Q: The target is an anti-sigma factor antagonist from the Bacteroidota/Chlorobiota group.

Target sequence: MNEKLQILKERTEDVEIIFVGGILDAHTAPILENSIKETIENGIVRIIFNLKDLEYISSAGLGVFMAFIEEIRNKNGDFKFAEMKEKIYSIFELLGFHLIFDILKSNDEAINYFKNNYLKKNEW

Starting binder: MFEDFRGLTEEEMEKLIEHLRERERILAELEQSDNEDYRFLRDSGEVKAALKRFVEDLEAELEARRRSR

In silico complex, binder last:
Amino acid sequence: MNEKLQILKERTEDVEIIFVGGILDAHTAPILENSIKETIENGIVRIIFNLKDLEYISSAGLGVFMAFIEEIRNKNGDFKFAEMKEKIYSIFELLGFHLIFDILKSNDEAINYFKNNYLKKNEW
Amino acid sequence: MFEDFRGLTEEEMEKLIEHLRERERILAELEQSDNEDYRFLRDSGEVKAALKRFVEDLEAELEARRRSR
């Protein structure tokens, strides 16, 4: 049992917010994978990953998000990220994930993006 | 590194390739630097290898799609 990763979920309408805290690496990635699978199995494909408490992420952890993007997009859903620390954002930026995913300041901002079907095509 | 890019559009893959090549260039310039903000990246052979592999995988996928169109 690995206590290094914490997952909490909140549902609001057709959006699920998954709070990911602690350490996301090759050993803990299956925990997040299972949580995402459960959300999709319940028919929810609009997912916000709140990373405010995420302290570390490896390439294997980043791979979790890439592993599900095709399925989510085929079901007309999307992933959005909220509240990540600057250290975590730097890792996303290094790999270019800020060009593919919406990375937002709050859960409310991410929910509004889903409501408006807004795509972040104008990447600053 | 990553197994599958099927969820990405060709435009997204092109953006990633351009971005990652720029990062590789910056890291190569910083290898002889004492910039502490980049020490983590410069000191990790795994990061450099991962960037190179990611670019190669993206280019292979993009080429495969263009041939099968």

A: Every structure and binding outcome here comes from prediction, not measurement.

Q: The starting binder is the template until a mutant beats it. Its first-helix R23 forms a salt bridge with target E93, and both R23 and second-helix L51 touch target L94. Is R23I+L51W predicted to bind more or less avidly?

A: Far less avidly, with no reliable pose. Isoleucine cannot keep the salt bridge, and tryptophan may crowd L94, but either substitution could be responsible.

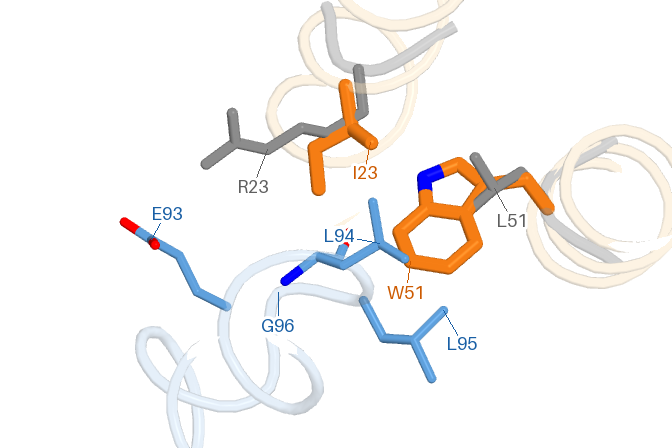
R23I+L51W laid onto the template's pose near target E93, L94 and L95, with old side chains gray, new ones orange and target residues blue. In every panel, a dashed line is a polar contact in that particular model; a bond that most other predictions lack is treated as absent in the text.

Q: Binder R6, in the opening loop, pairs with target E70, while second-helix F54 lies against target L95 and F97. Will the target be bound less tightly after R6K+F54R?

A: Yes, less tightly in the prediction, and the placement is uncertain. Lysine keeps the positive charge, so the likelier cost is replacing an aromatic ring with a charged group beside hydrophobic residues.

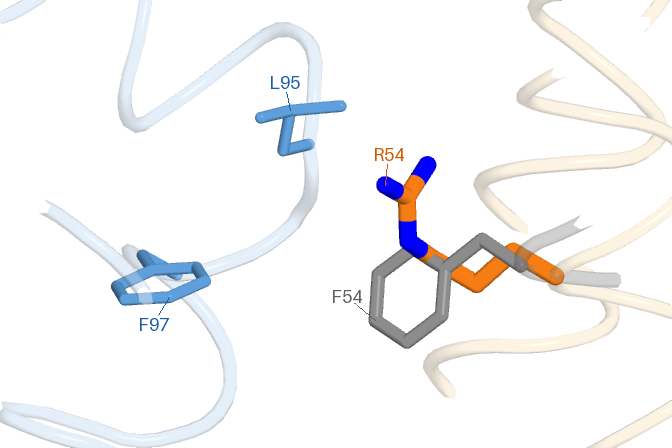
F54R beside target L95 and F97.

Q: The binder's loop residue D4 sits near the like-charged target E70. Its first-helix E12 forms a salt bridge with target R73 and touches I100. Is D4L+E12Q a better binder than the template?

A: No, it is predicted to be far poorer and has no trustworthy pose. Any relief of repulsion at E70 may be outweighed by losing the charge that pairs with R73.

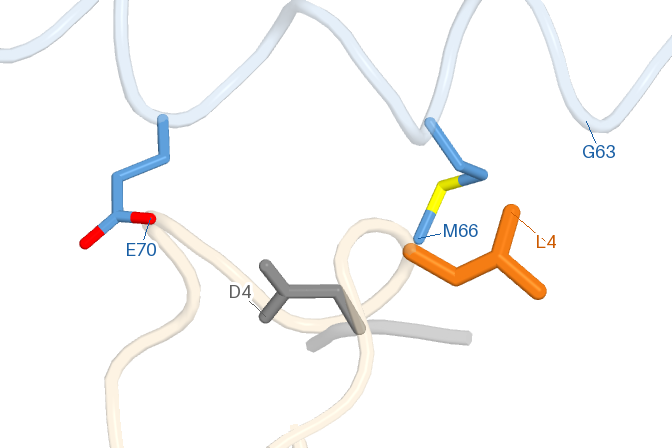
D4L laid onto the template's pose near target G63, M66 and E70.

Q: Binder L16, in the first helix, rests against target G96 and I100, and F54 covers target L95 and F97. Would L16I+F54S hurt the binder's grip?

A: Yes, it is expected to weaken binding, and the pose is unresolved. Serine gives up a broad hydrophobic surface, while isoleucine branches closer to the backbone than leucine and may fit differently.

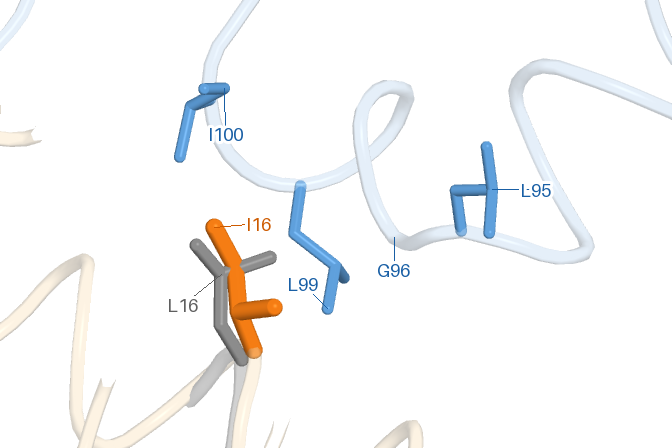
L16I near target L95, G96, L99 and I100.

Q: In the binder's opening loop, F2 contacts target L62, G63, M66 and F97, while E3 has no stable partner. How does F2D+E3I alter recognition?

A: Predicted recognition improves, and this becomes the template. I3 now lies against M66 and F97, while D2 makes no lasting contact. Binder H19 gains a hydrogen bond to the target's G96 backbone, though binder M1 leaves target L95 and R6 loses its bridge to E70. The hydrophobic role seems to shift one position along the loop, perhaps into a better fit.

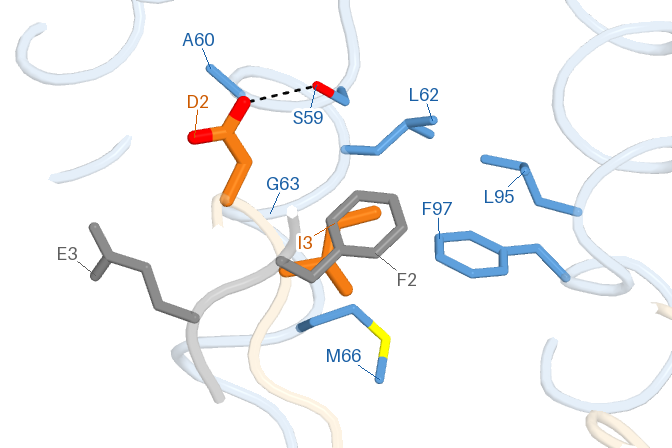
F2D+E3I with the old binder laid onto the new pose, near target L62, G63, M66 and F97.

Q: The binder's loop residue L8 touches target M66 and I100, and its first-helix L20 touches target L95. Should I prioritize L8Q+L20V?

A: No, predicted binding falls sharply, with no dependable pose. Glutamine brings a polar amide to a greasy patch, and the shorter valine may fall short of L95.

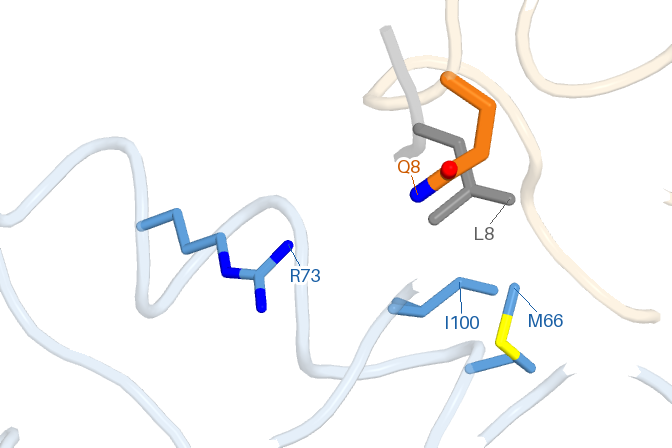
L8Q near target M66, R73 and I100.

Q: Binder E12 still pairs with target R73 and touches I100, and L20 still meets target L95. Is E12D+L20I more or less avid than the template?

A: Far less avid in the prediction, which finds no convincing placement. Both substitutions preserve chemical class, so geometry may matter: aspartate has less reach, and isoleucine changes the branching beside L95.

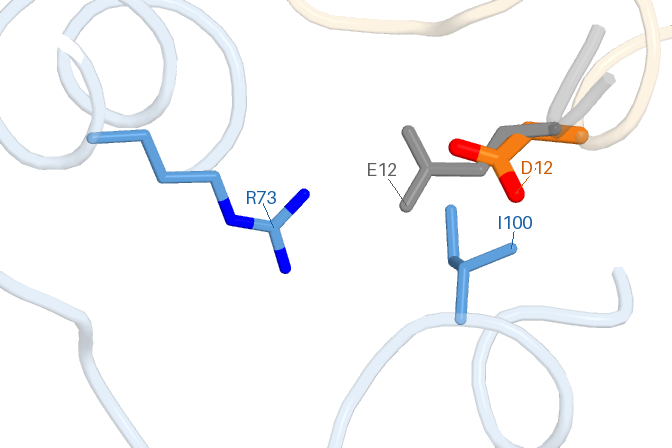
E12D near target R73 and I100.

Q: In this template, binder R23 touches target L94 but no longer bridges to E93. Second-helix R65 has no regular target contact. Will binding be less tight after R23T+R65K?

A: No, it is predicted to be about equally tight, and the template stays. T23 keeps the L94 contact and hydrogen bonds to that residue's backbone, while K65 remains unengaged. Arginine is apparently not essential at position 23.

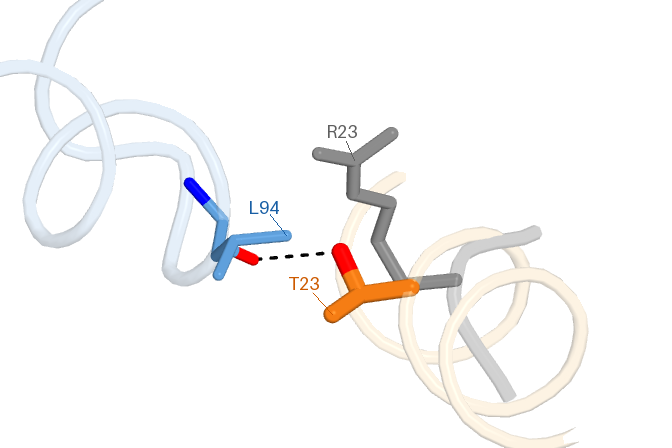
R23T beside target L94.

Q: The binder's loop residue G7 grazes target I69, E70 and R73, and its first-helix K15 brushes target L99. Is G7I+K15Q the better binder?

A: No, it is modelled as much poorer, without a reliable pose. Glycine allows close approach and backbone angles that isoleucine resists, which may explain the loss, though removing the charge of K15 could contribute.

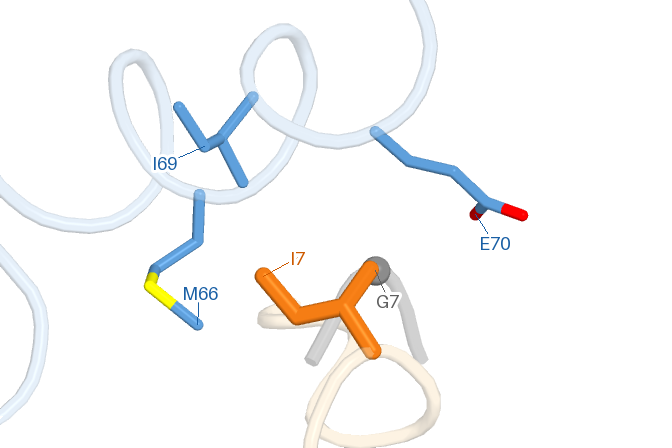
G7I near target M66, I69 and E70.

Q: Binder E12 holds the bridge to target R73, and L51 now only skims target L94 and L95. Would E12Q+L51F hurt the grip?

A: Yes, predicted binding weakens greatly, and the placement is unclear. Both mutants carrying E12Q fare badly, which points toward the lost charge, but the larger ring at position 51 may also interfere.

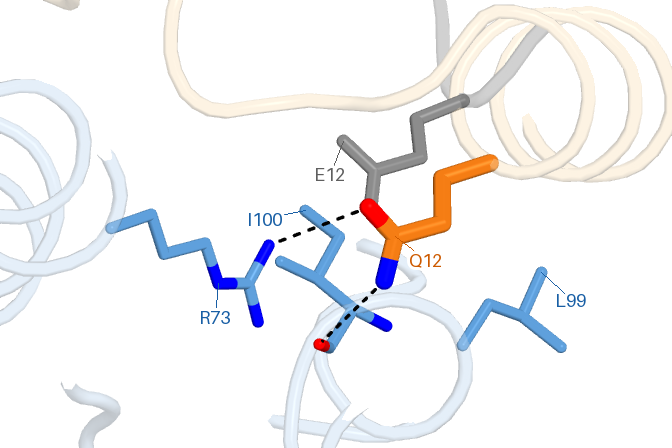
E12Q near target R73, L99 and I100.

Q: Binder I3 sits against target M66 and F97, and L8 against target M66 and I100. How does I3K+L8V alter recognition?

A: Computed recognition worsens sharply, and no clear pose emerges. Both loop contacts around M66 change at once: lysine adds a charge to a nonpolar patch, and valine probably covers less of it.

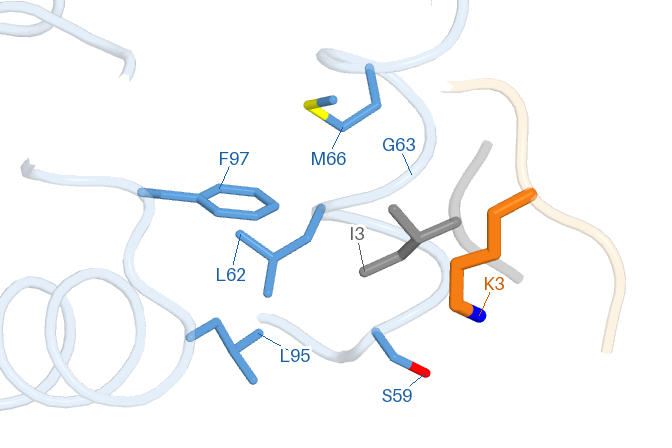
I3K laid onto the template's pose near target L62, M66 and F97.

Q: Binder I3 meets target M66 and F97, while R6 now makes only glancing contact with target E70. Should I prioritize I3Y+R6G?

A: No, expected binding drops steeply, and the pose is uncertain. Tyrosine may be too bulky or polar for that spot, or glycine may make the loop too flexible.

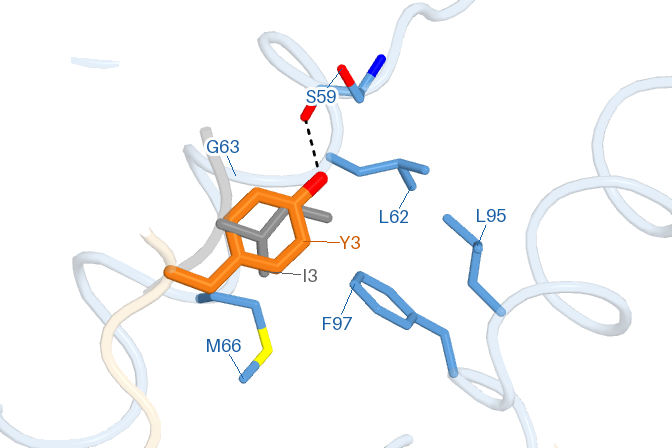
I3Y near target L62, G63, M66 and F97.

Q: Binder T9, just before the first helix, lightly contacts target R73, while E12 pairs with R73 and touches I100. Does T9I+E12T bind more or less avidly?

A: Less avidly, by prediction. I9 now lies against E123 and W124 at the target's tail, and T12 hydrogen bonds to the E123 backbone. Binder H19 gains contact with target H98 but loses its G96 hydrogen bond, and binder E46 bonds to target Y56 and the S59 backbone. This rearrangement apparently does not repay the lost salt bridge.

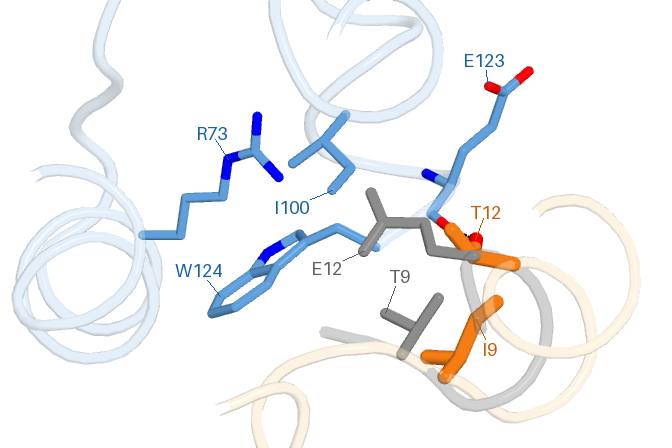
T9I+E12T with target R73, I100, E123 and W124.

Q: Binder L16 contacts target G96 and I100, and second-helix V47 grazes target L94. Will binding be less tight after L16F+V47N?

A: Yes, the prediction is for looser binding. F16 meets L95, G96 and F97 but leaves I100, and N47 has no stable contact. Binder R23 regains its bridge to E93, while H19 loses its G96 hydrogen bond. The ring may shift the helix, and asparagine is probably a poor neighbour for L94.

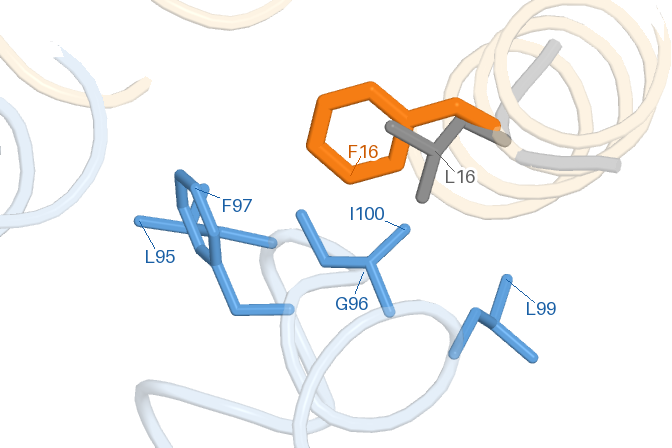
L16F near target L95, G96, F97 and I100.

Q: Binder M1 has no lasting target contact, and L20 rests against target L95. Is M1S+L20M a better binder than the template?

A: Yes, it is predicted to be better and becomes the template. S1 stays free, and M20 keeps the L95 contact. Binder F5 and L16 now reach target F97, and H19 touches L95 while losing its G96 hydrogen bond. Flexible, unbranched methionine may settle the helix better than valine or isoleucine, although M1S could share the credit.

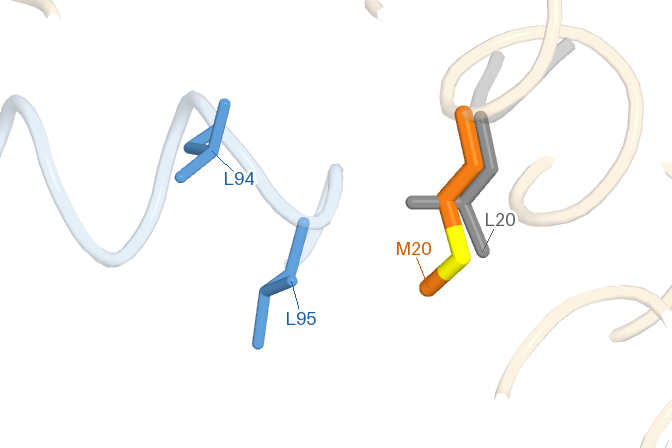
L20M beside target L94 and L95.

Q: Binder R23 touches target L94, and second-helix R39 has no consistent partner on the target. Would R23E+R39K hurt the grip?

A: Yes, modelled binding is far weaker, with no credible pose. Since neutral threonine is tolerated at position 23, repulsion between the new glutamate and target E93 is a more plausible cause than simply losing arginine.

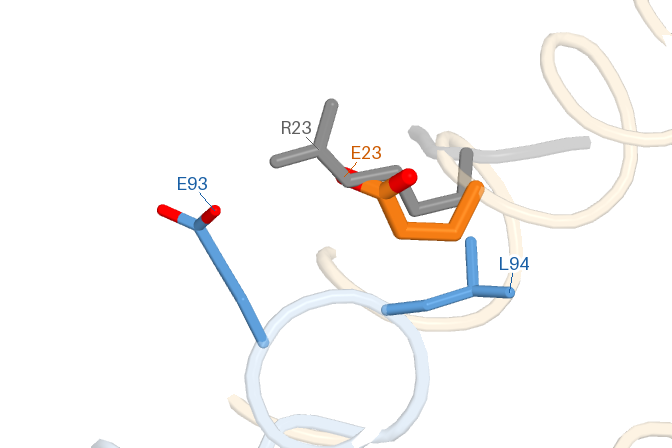
R23E near target E93 and L94.

Q: Neither binder A28, in the first helix, nor D34, in the loop between the helices, has a stable target contact. How does A28S+D34G alter recognition?

A: Predicted recognition improves, making this the template. Neither new residue engages the target, so their contacts do not explain the gain. Glycine might ease the turn between the helices, but that is a guess.

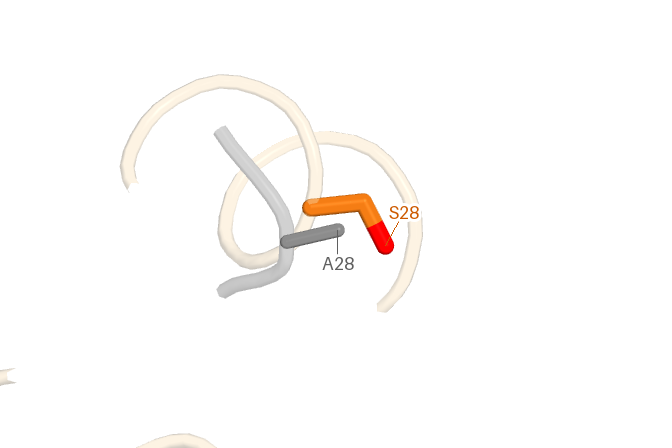
A28S, with no target residue close enough to be drawn.

Q: Which design is best overall?

A: The one carrying M1S+F2D+E3I+L20M+A28S+D34G, predicted to bind far better than the start, with a confidently modelled interface.

Final binder: SDIDFRGLTEEEMEKLIEHMRERERILSELEQSGNEDYRFLRDSGEVKAALKRFVEDLEAELEARRRSR

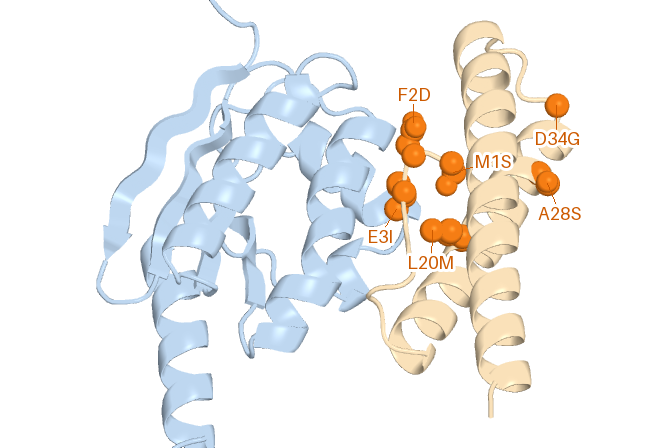
The final complex, with the target pale blue, the binder pale orange and side chains that differ from the start as orange spheres.

Q: What does this target want from a binder?

A: The predictions favor hydrophobic cover with a few polar anchors, though substitutions come in pairs, so individual preferences are inferences. In the binder's opening loop, I3 covers target L62 and M66, F5 meets F97, and L8 spans M66 and I100. Along the helices, L16 contacts target G96, F97 and I100, M20 and F54 meet L95, and R23, V47 and L51 surround L94. Medium-sized aliphatic side chains seem to suit positions 3, 8, 16, 47 and 51, with methionine at 20, an aromatic ring at 54, and arginine or threonine at 23.

The main polar anchor appears to be a full-length glutamate at binder position 12, paired with target R73, since every mutant replacing it fares worse. In the final model, binder G7 also bonds to R73 through its backbone, D2 hydrogen bonds to target S59, and H19 to the E93 backbone.

The predictions argue against charged or polar groups at the hydrophobic contacts, larger rings at positions 3, 16 and 51, valine or isoleucine at 20, bulk at 7, and a negative charge at 23 near target E93.